# Tuning a minibinder against a methyltransferase family protein

The target is a methyltransferase family protein from Umboniibacter, or possibly one domain of it. Its site centers on a beta strand, with neighboring loops and helices.

Target sequence: MERLLIKAKHSQIRSVSSEKHHEEWLPFLQGRSGSFLDIGAASGRDAHWFASRGWQVTAVEDNLQWQRLYDGDAEVEWIHDKLPNLLSLISKPQYDAILVSNQWPRLNRIEQQQALLRLFGLMKSDGLLVVTWSEGGDYKNDFPVDYLPLRNALIVEGPDAIDPTATMYTAIFGANQSL

Starting binder, 94 residues: GPPPKLTVTVKKKKNLLISVFKLDGEKKKRVTLVIGYPPGTPPPKLEIKSVKIEPVSPEEPNKLKVILRYLVNGKPKVQIFIVRIESDRSIVVN

Backbone model:
């Protein structure tokens, strides 16, 4: 049962390219490379996409069955860990970009703030943090995640490409640093 | 056809200045910009003065300049955003 669910999710993820899925924020990385942290990497679609483009990718997943589905030919460092604490990561500014995929609804409001503080501490001063998630059905929340960012935030919302009845959110921290 | 009309709504909440960018008639696509100032005791006093929207040039009707003027503890601040409206009516804020 669990293996079949993971395989089904793997197929859904790969039905949309990383470039299409992340089109709202990829332009903010134009001309950059460096260290990339992929939290909620699942089977590694995005991790492979970035590694193939010269990024040094660390992929984080709390279910090792996802790592076993990684079939990319680019080198990716895999870490068994989870939000909000990321206990296995060294507490220093080291990542040029951090992506958190589909983890946000699993966290309560306090855990979301703890995760942001942790992630900002792992992020270089000129780094980019991107948090993506989807929520089903129609809802009228102008600010669907109530958090107090320590940096500017740009939040883009629109229909989910896989399930258009759901709303996909992309929260981008570090896109405008000229305050 | 006529150029798409952008609505920019700016509000304050505690130490946050919140700007919502939305095309008229669009129900699901929007962009929210949050500018956070360090919290304190007392919290920073934010006062919104004006929002101006103008084309970057007549030749680029889908590229708009948004000029936000406000005060932080009585001191003037100006933020300028370039907003590009895509063919699928999504909004890119730079």

Initially, the binder's third strand pairs with the target's strand: binder Arg30, Thr32 and Val34 form backbone hydrogen bonds with target Glu157, Ile155 and Ala153, respectively. Each step makes swaps in the incumbent, the best binder so far. All structures and binding outcomes here are computed, not measured.

## Step 1

Q: What does Gln79→Leu do in the binder's sixth strand?

A: Predicted binding is improved, and the swap is kept. Glutamine grazes target Ser178 and Leu179, while leucine grazes only Leu179, and the binder shifts. A nonpolar side chain may suit that neighbor better, though such light contact explains little.

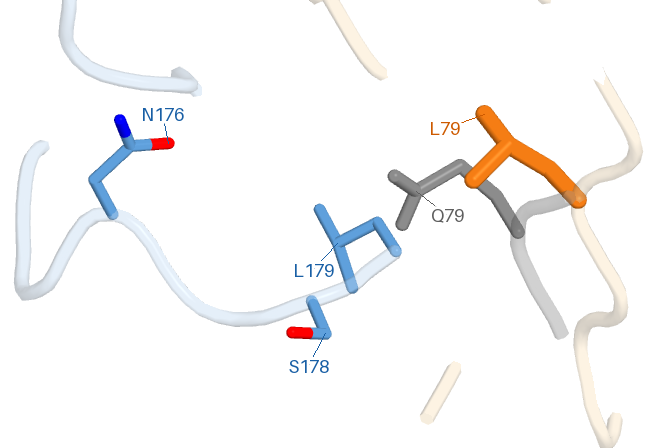
Gln79→Leu, with the old side chain gray, the new one orange, and target Asn176, Ser178 and Leu179 blue. Here and below, any dashes link polar atoms that lie close in one sampled model; the description keeps to bonds found in a majority of the models.

## Step 2

Q: How does Lys14→Phe/Arg30→Gln fare, in a loop and the third strand?

A: Predicted binding is greatly reduced, so the incumbent stays. Binder Lys14 has no lasting target contact, but Arg30 lies against target Glu157 and forms a salt bridge with it. The variant cannot be placed reliably. Losing that positive charge may hurt, but neither swap is tested alone.

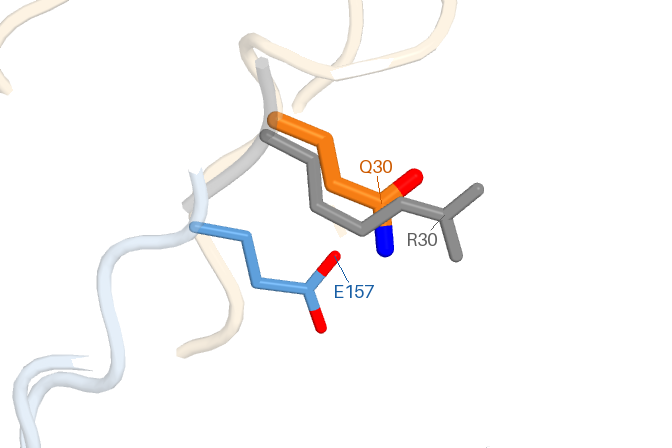
Arg30→Gln near target Glu157, with the variant overlaid on the earlier pose.

## Step 3

Q: What follows from Lys13→Pro/Leu33→Lys, in the first and third strands?

A: The pair is computed to be strongly unfavorable and is dropped. In the incumbent, Lys13 rests on target Val145, and Leu33 on target Leu154 and Leu179; the variant has no dependable placement. Proline could disrupt its strand, lysine could be costly among nonpolar neighbors, or both.

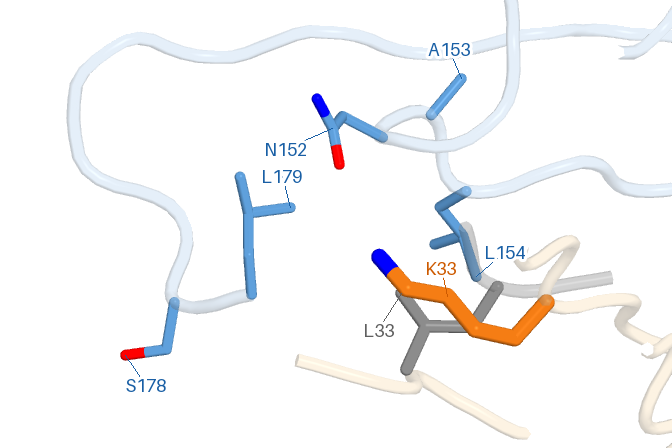
Leu33→Lys beside target Asn152, Leu154 and Leu179.

## Step 4

Q: What happens with Leu16→Lys in the second strand?

A: Predicted binding is sharply reduced, and leucine stays. It sits against target Val145, whereas lysine only brushes target Val145, Leu148 and Pro149. The likely cost is a lost hydrophobic contact in this pose.

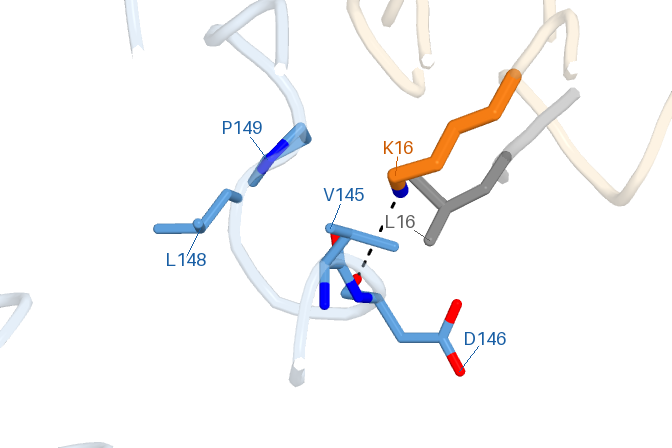
Leu16→Lys near target Val145, Asp146, Leu148 and Pro149.

## Step 5

Q: What about Lys29→Arg/Arg30→Tyr/Ile35→Val, along the third strand and the following loop?

A: This set is computed to be highly unfavorable, and the incumbent stands. Beforehand, binder Lys29 meets target Pro159, Arg30 pairs with target Glu157, and Ile35 lies against target Asn152 and Leu179. Afterward, the binder's position is uncertain. Tyrosine cannot make the salt bridge and valine has less reach than isoleucine, but no single swap can be blamed.

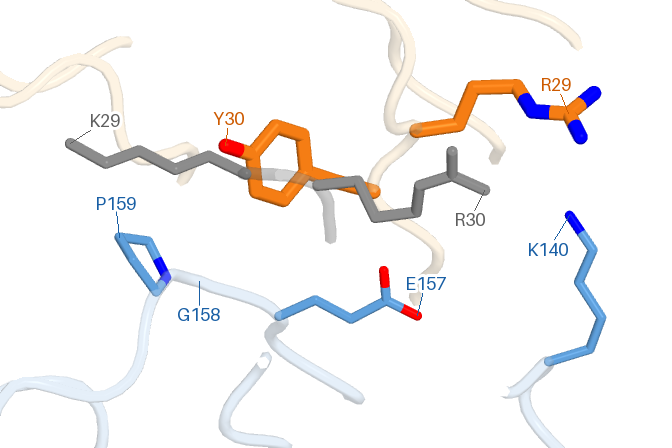
Arg30→Tyr/Lys29→Arg overlaid on the earlier pose, with target Lys140, Glu157, Gly158 and Pro159.

## Step 6

Q: How does the sixth strand take Ile80→Pro/Ile82→Val?

A: The pair is computed to be favorable and joins the incumbent. Neither position touches the target consistently, before or after, so contacts do not explain the gain.

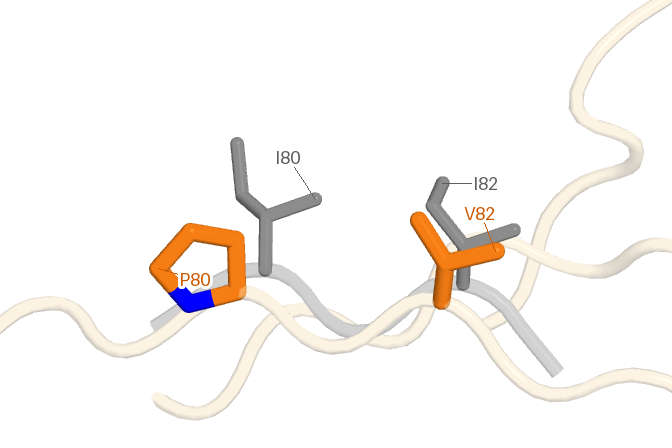
Ile80→Pro/Ile82→Val, with no target residue close enough to draw.

## Step 7

Q: What comes of Arg30→Lys/Thr32→Met/Ile35→Glu, in the third strand and following loop?

A: Predicted binding is greatly reduced, and the set is discarded. The incumbent's Arg30 and Thr32 bond to the backbone of target Glu157 and Ile155, with Arg30 adding its salt bridge, while Ile35 skims target Asn152. No reliable arrangement emerges for the variant. Losing strand-friendly threonine or adding a negative charge may contribute, but the effects cannot be separated.

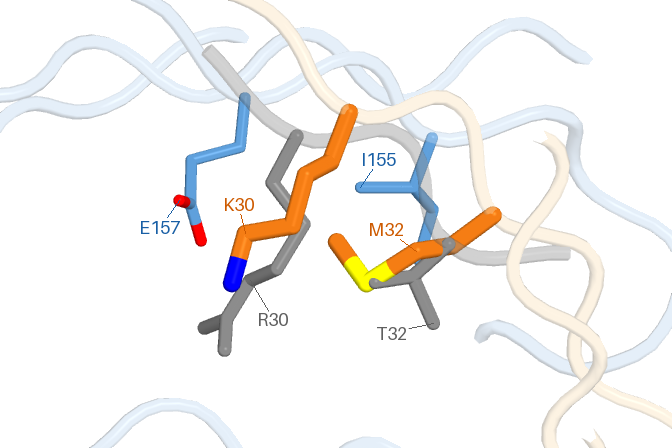
Arg30→Lys/Thr32→Met beside target Ile155 and Glu157.

## Step 8

Q: What does Arg30→Lys/Gly36→Pro/Pro55→Arg do, across the third strand, a loop and the fourth strand?

A: Predicted binding is improved, and all three swaps carry forward. Binder Gly36 only grazes target Arg151 and Asn152, whereas proline nestles against both, plus target Tyr147 and Leu150. Binder Lys30 keeps the backbone bond and packing with target Glu157 but lacks the salt bridge. Position 55 makes no steady contact either way.

As the pose shifts, binder Lys29 and Arg84 gain salt bridges to target Glu24 and Glu23, respectively, and binder Val34 settles against target Ile155. Binder Lys13 loses its bridge to target Asp146, while Lys29 and Val31 leave target Pro159 and Leu154. Proline's ring plausibly adds contact surface and stiffens the loop, though the credit belongs to the set.

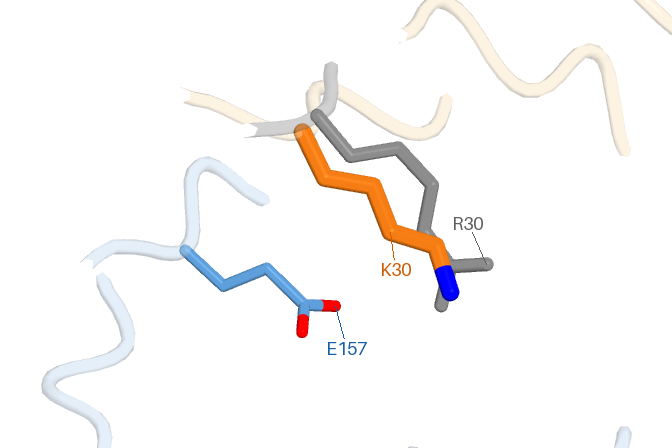
Arg30→Lys beside target Glu157.

## Step 9

Q: What is the effect of Leu33→Tyr in the third strand?

A: Predicted binding is essentially unchanged, so leucine remains. Both side chains lie against target Asn152 and Leu154. Tyrosine adds a hydrogen bond to Asn152 and reaches target Leu179, but binder Val34 loses its packing with target Ile155, perhaps offsetting those gains.

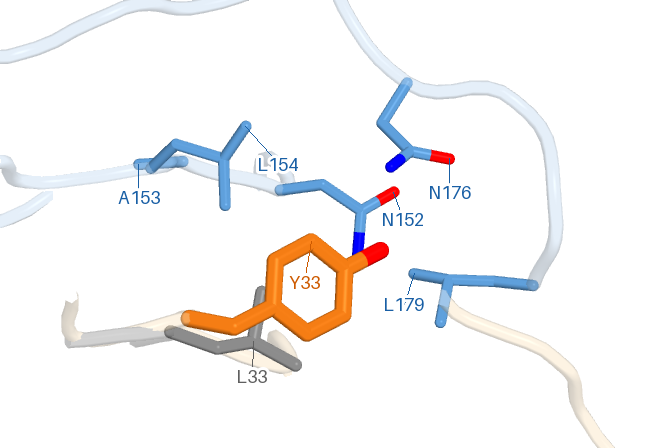
Leu33→Tyr among target Asn152, Leu154, Asn176 and Leu179.

## Step 10

Q: How does Lys30→Tyr/Lys77→Gln/Val93→Tyr fare, in the third, sixth and seventh strands?

A: Predicted binding is reduced, and the incumbent holds. Binder Tyr30 retains only the backbone bond to target Glu157. Position 77 trades a light touch on target Ser178 for packing against Asn176, and position 93 loses its faint contact with target Glu24.

In the shifted pose, binder Lys29 bridges to target Glu157 instead of Glu24, and Ile35 meets target Asn152. Binder Val31 and Leu33 come away from target Val156 and Leu154, a hydrophobic loss that may outweigh the new contacts.

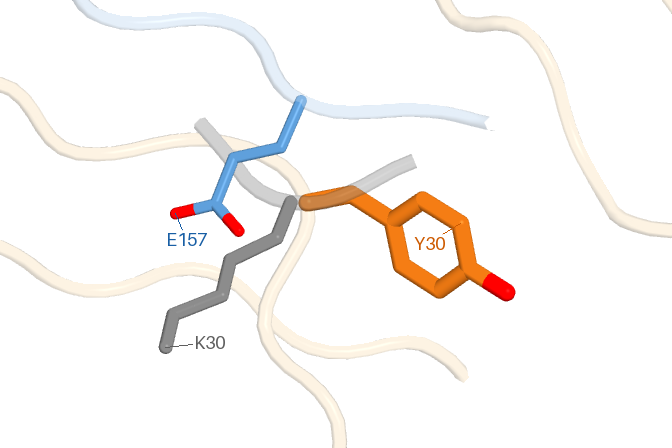
Lys30→Tyr beside target Glu157.

## Step 11

Q: What happens with Pro4→Ala, in the loop near the binder's amino terminus?

A: The swap is computed to be strongly unfavorable and is not kept. Neither residue contacts the target steadily, yet the binder moves. Its Leu33 and Val34 lose packing with target Leu154 and Ile155, while its Lys28, Val31 and Ile35 meet target Pro159, Leu154 and Asn152. Binder Glu86 also leaves the like-charged target Glu23. Proline's rigidity may support the pose indirectly, but the cause is unclear.

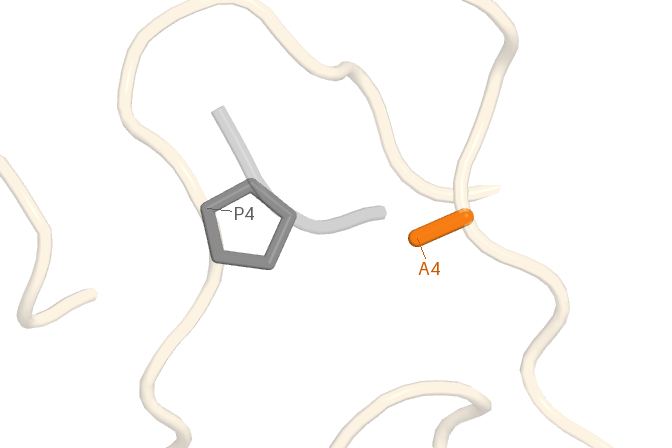
Pro4→Ala, with the old binder overlaid on the new pose and no target residue near enough to draw.

## Step 12

Q: And Val72→Ala, in the fifth strand?

A: Predicted binding is greatly reduced, so valine stays. Neither side chain has a lasting target contact, but the pose changes. Binder Leu33, Val34 and Pro36 lose packing with target Leu154, Ile155 and Asn152, while binder Lys28, Val31 and Ile35 gain the same contacts as in step 11. Valine favors strands more than alanine does and may help hold the fold in shape.

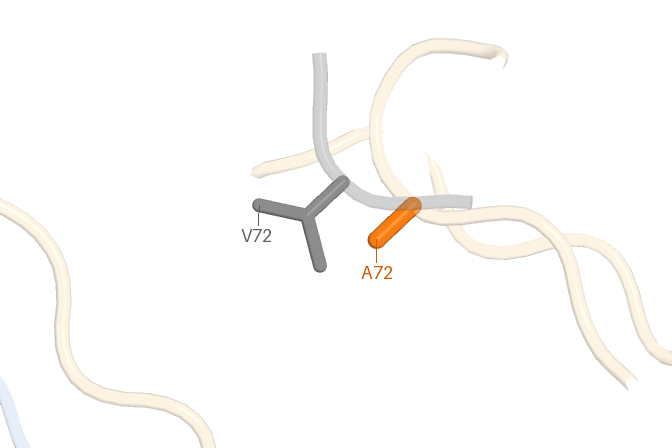
Val72→Ala, with the old binder superimposed on the new pose and no target residue in range.

## Step 13

Q: What does Leu16→Lys/Ser19→Val do in the second strand?

A: Predicted binding is about the same, and neither swap is adopted. Binder Leu16 now lacks a steady target contact, and lysine gains a salt bridge to target Asp146. Position 19 makes no lasting contact either way. Unlike in step 4, leucine has no packing to lose, which may explain the difference, although Val19 could also contribute.

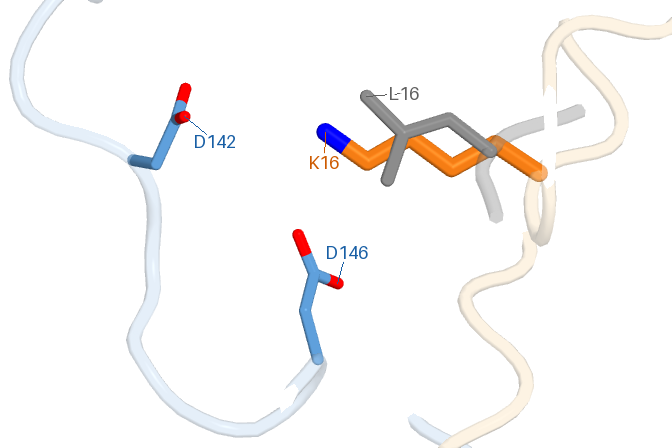
Leu16→Lys near target Asp142 and Asp146.

## Step 14

Q: How does the loop swap Glu60→Asp turn out?

A: It leaves predicted binding effectively unchanged, and the incumbent remains. The side chain shortens but keeps its charge, and neither version engages the target consistently.

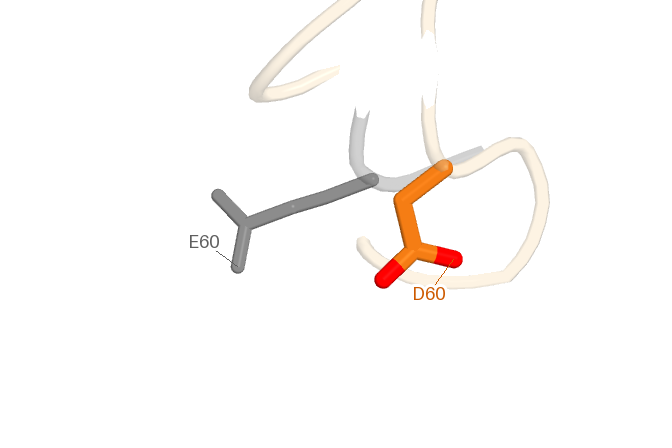
Glu60→Asp, with no target residue close enough to show.

## Step 15

Q: What results from Val31→Ala/Leu33→Val/Leu79→Ile, in the third and sixth strands?

A: The combination is computed to be highly unfavorable and is set aside. In the incumbent, Val31 rests on target Val156, Leu33 on target Asn152 and Leu154, and Leu79 brushes target Leu154 and Gln177. The variant cannot be positioned with confidence. Shortening two side chains probably thins the hydrophobic contact, though no swap is isolated.

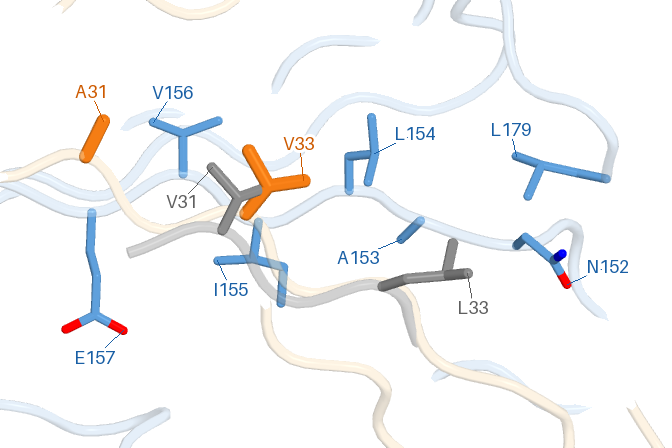
Leu33→Val/Val31→Ala overlaid on the earlier pose, with target Asn152, Leu154, Val156 and Leu179.

## What this target wants

The best design comes from step 8 and carries Arg30→Lys/Gly36→Pro/Pro55→Arg/Gln79→Leu/Ile80→Pro/Ile82→Val. Its predicted binding is greatly improved over the start, and its interface is modelled with confidence.

Final binder: GPPPKLTVTVKKKKNLLISVFKLDGEKKKKVTLVIPYPPGTPPPKLEIKSVKIERVSPEEPNKLKVILRYLVNGKPKVLPFVVRIESDRSIVVN

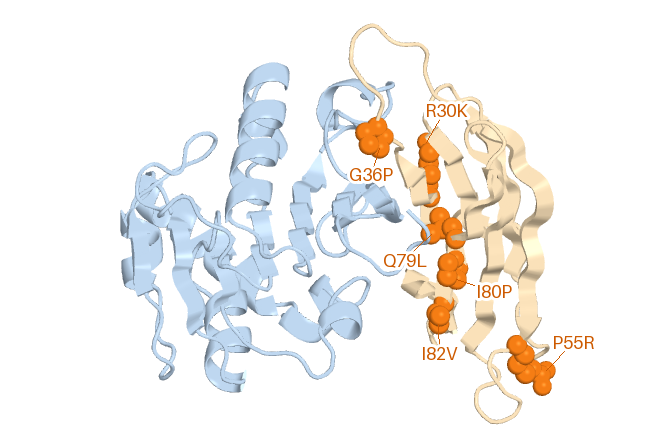
The final complex, with the target pale blue, the binder pale orange, and side chains that differ from the start as orange spheres.

The predictions favor a paired strand, with binder positions 30, 32 and 34 bonding to the backbone of target Glu157, Ile155 and Ala153. Between them, nonpolar Val31 and Leu33 cover target Val156 and Leu154, and tyrosine serves about equally at 33. Just beyond, binder Pro36 fits against target Tyr147 and Leu150 through Asn152.

Positive side chains at binder 29 and 84 complement target Glu24 and Glu23, where binder Val92 and Asn94 add contact. Arginine or lysine suits position 30, whose salt bridge is dispensable in the final pose.

The predictions argue against lysine at 33, smaller side chains at 31 and 33, and glutamine or tyrosine at 30, although all these warnings come from combined swaps. They also favor keeping binder Pro4 and Val72: neither steadily touches the target, yet alanine at either greatly reduces predicted binding.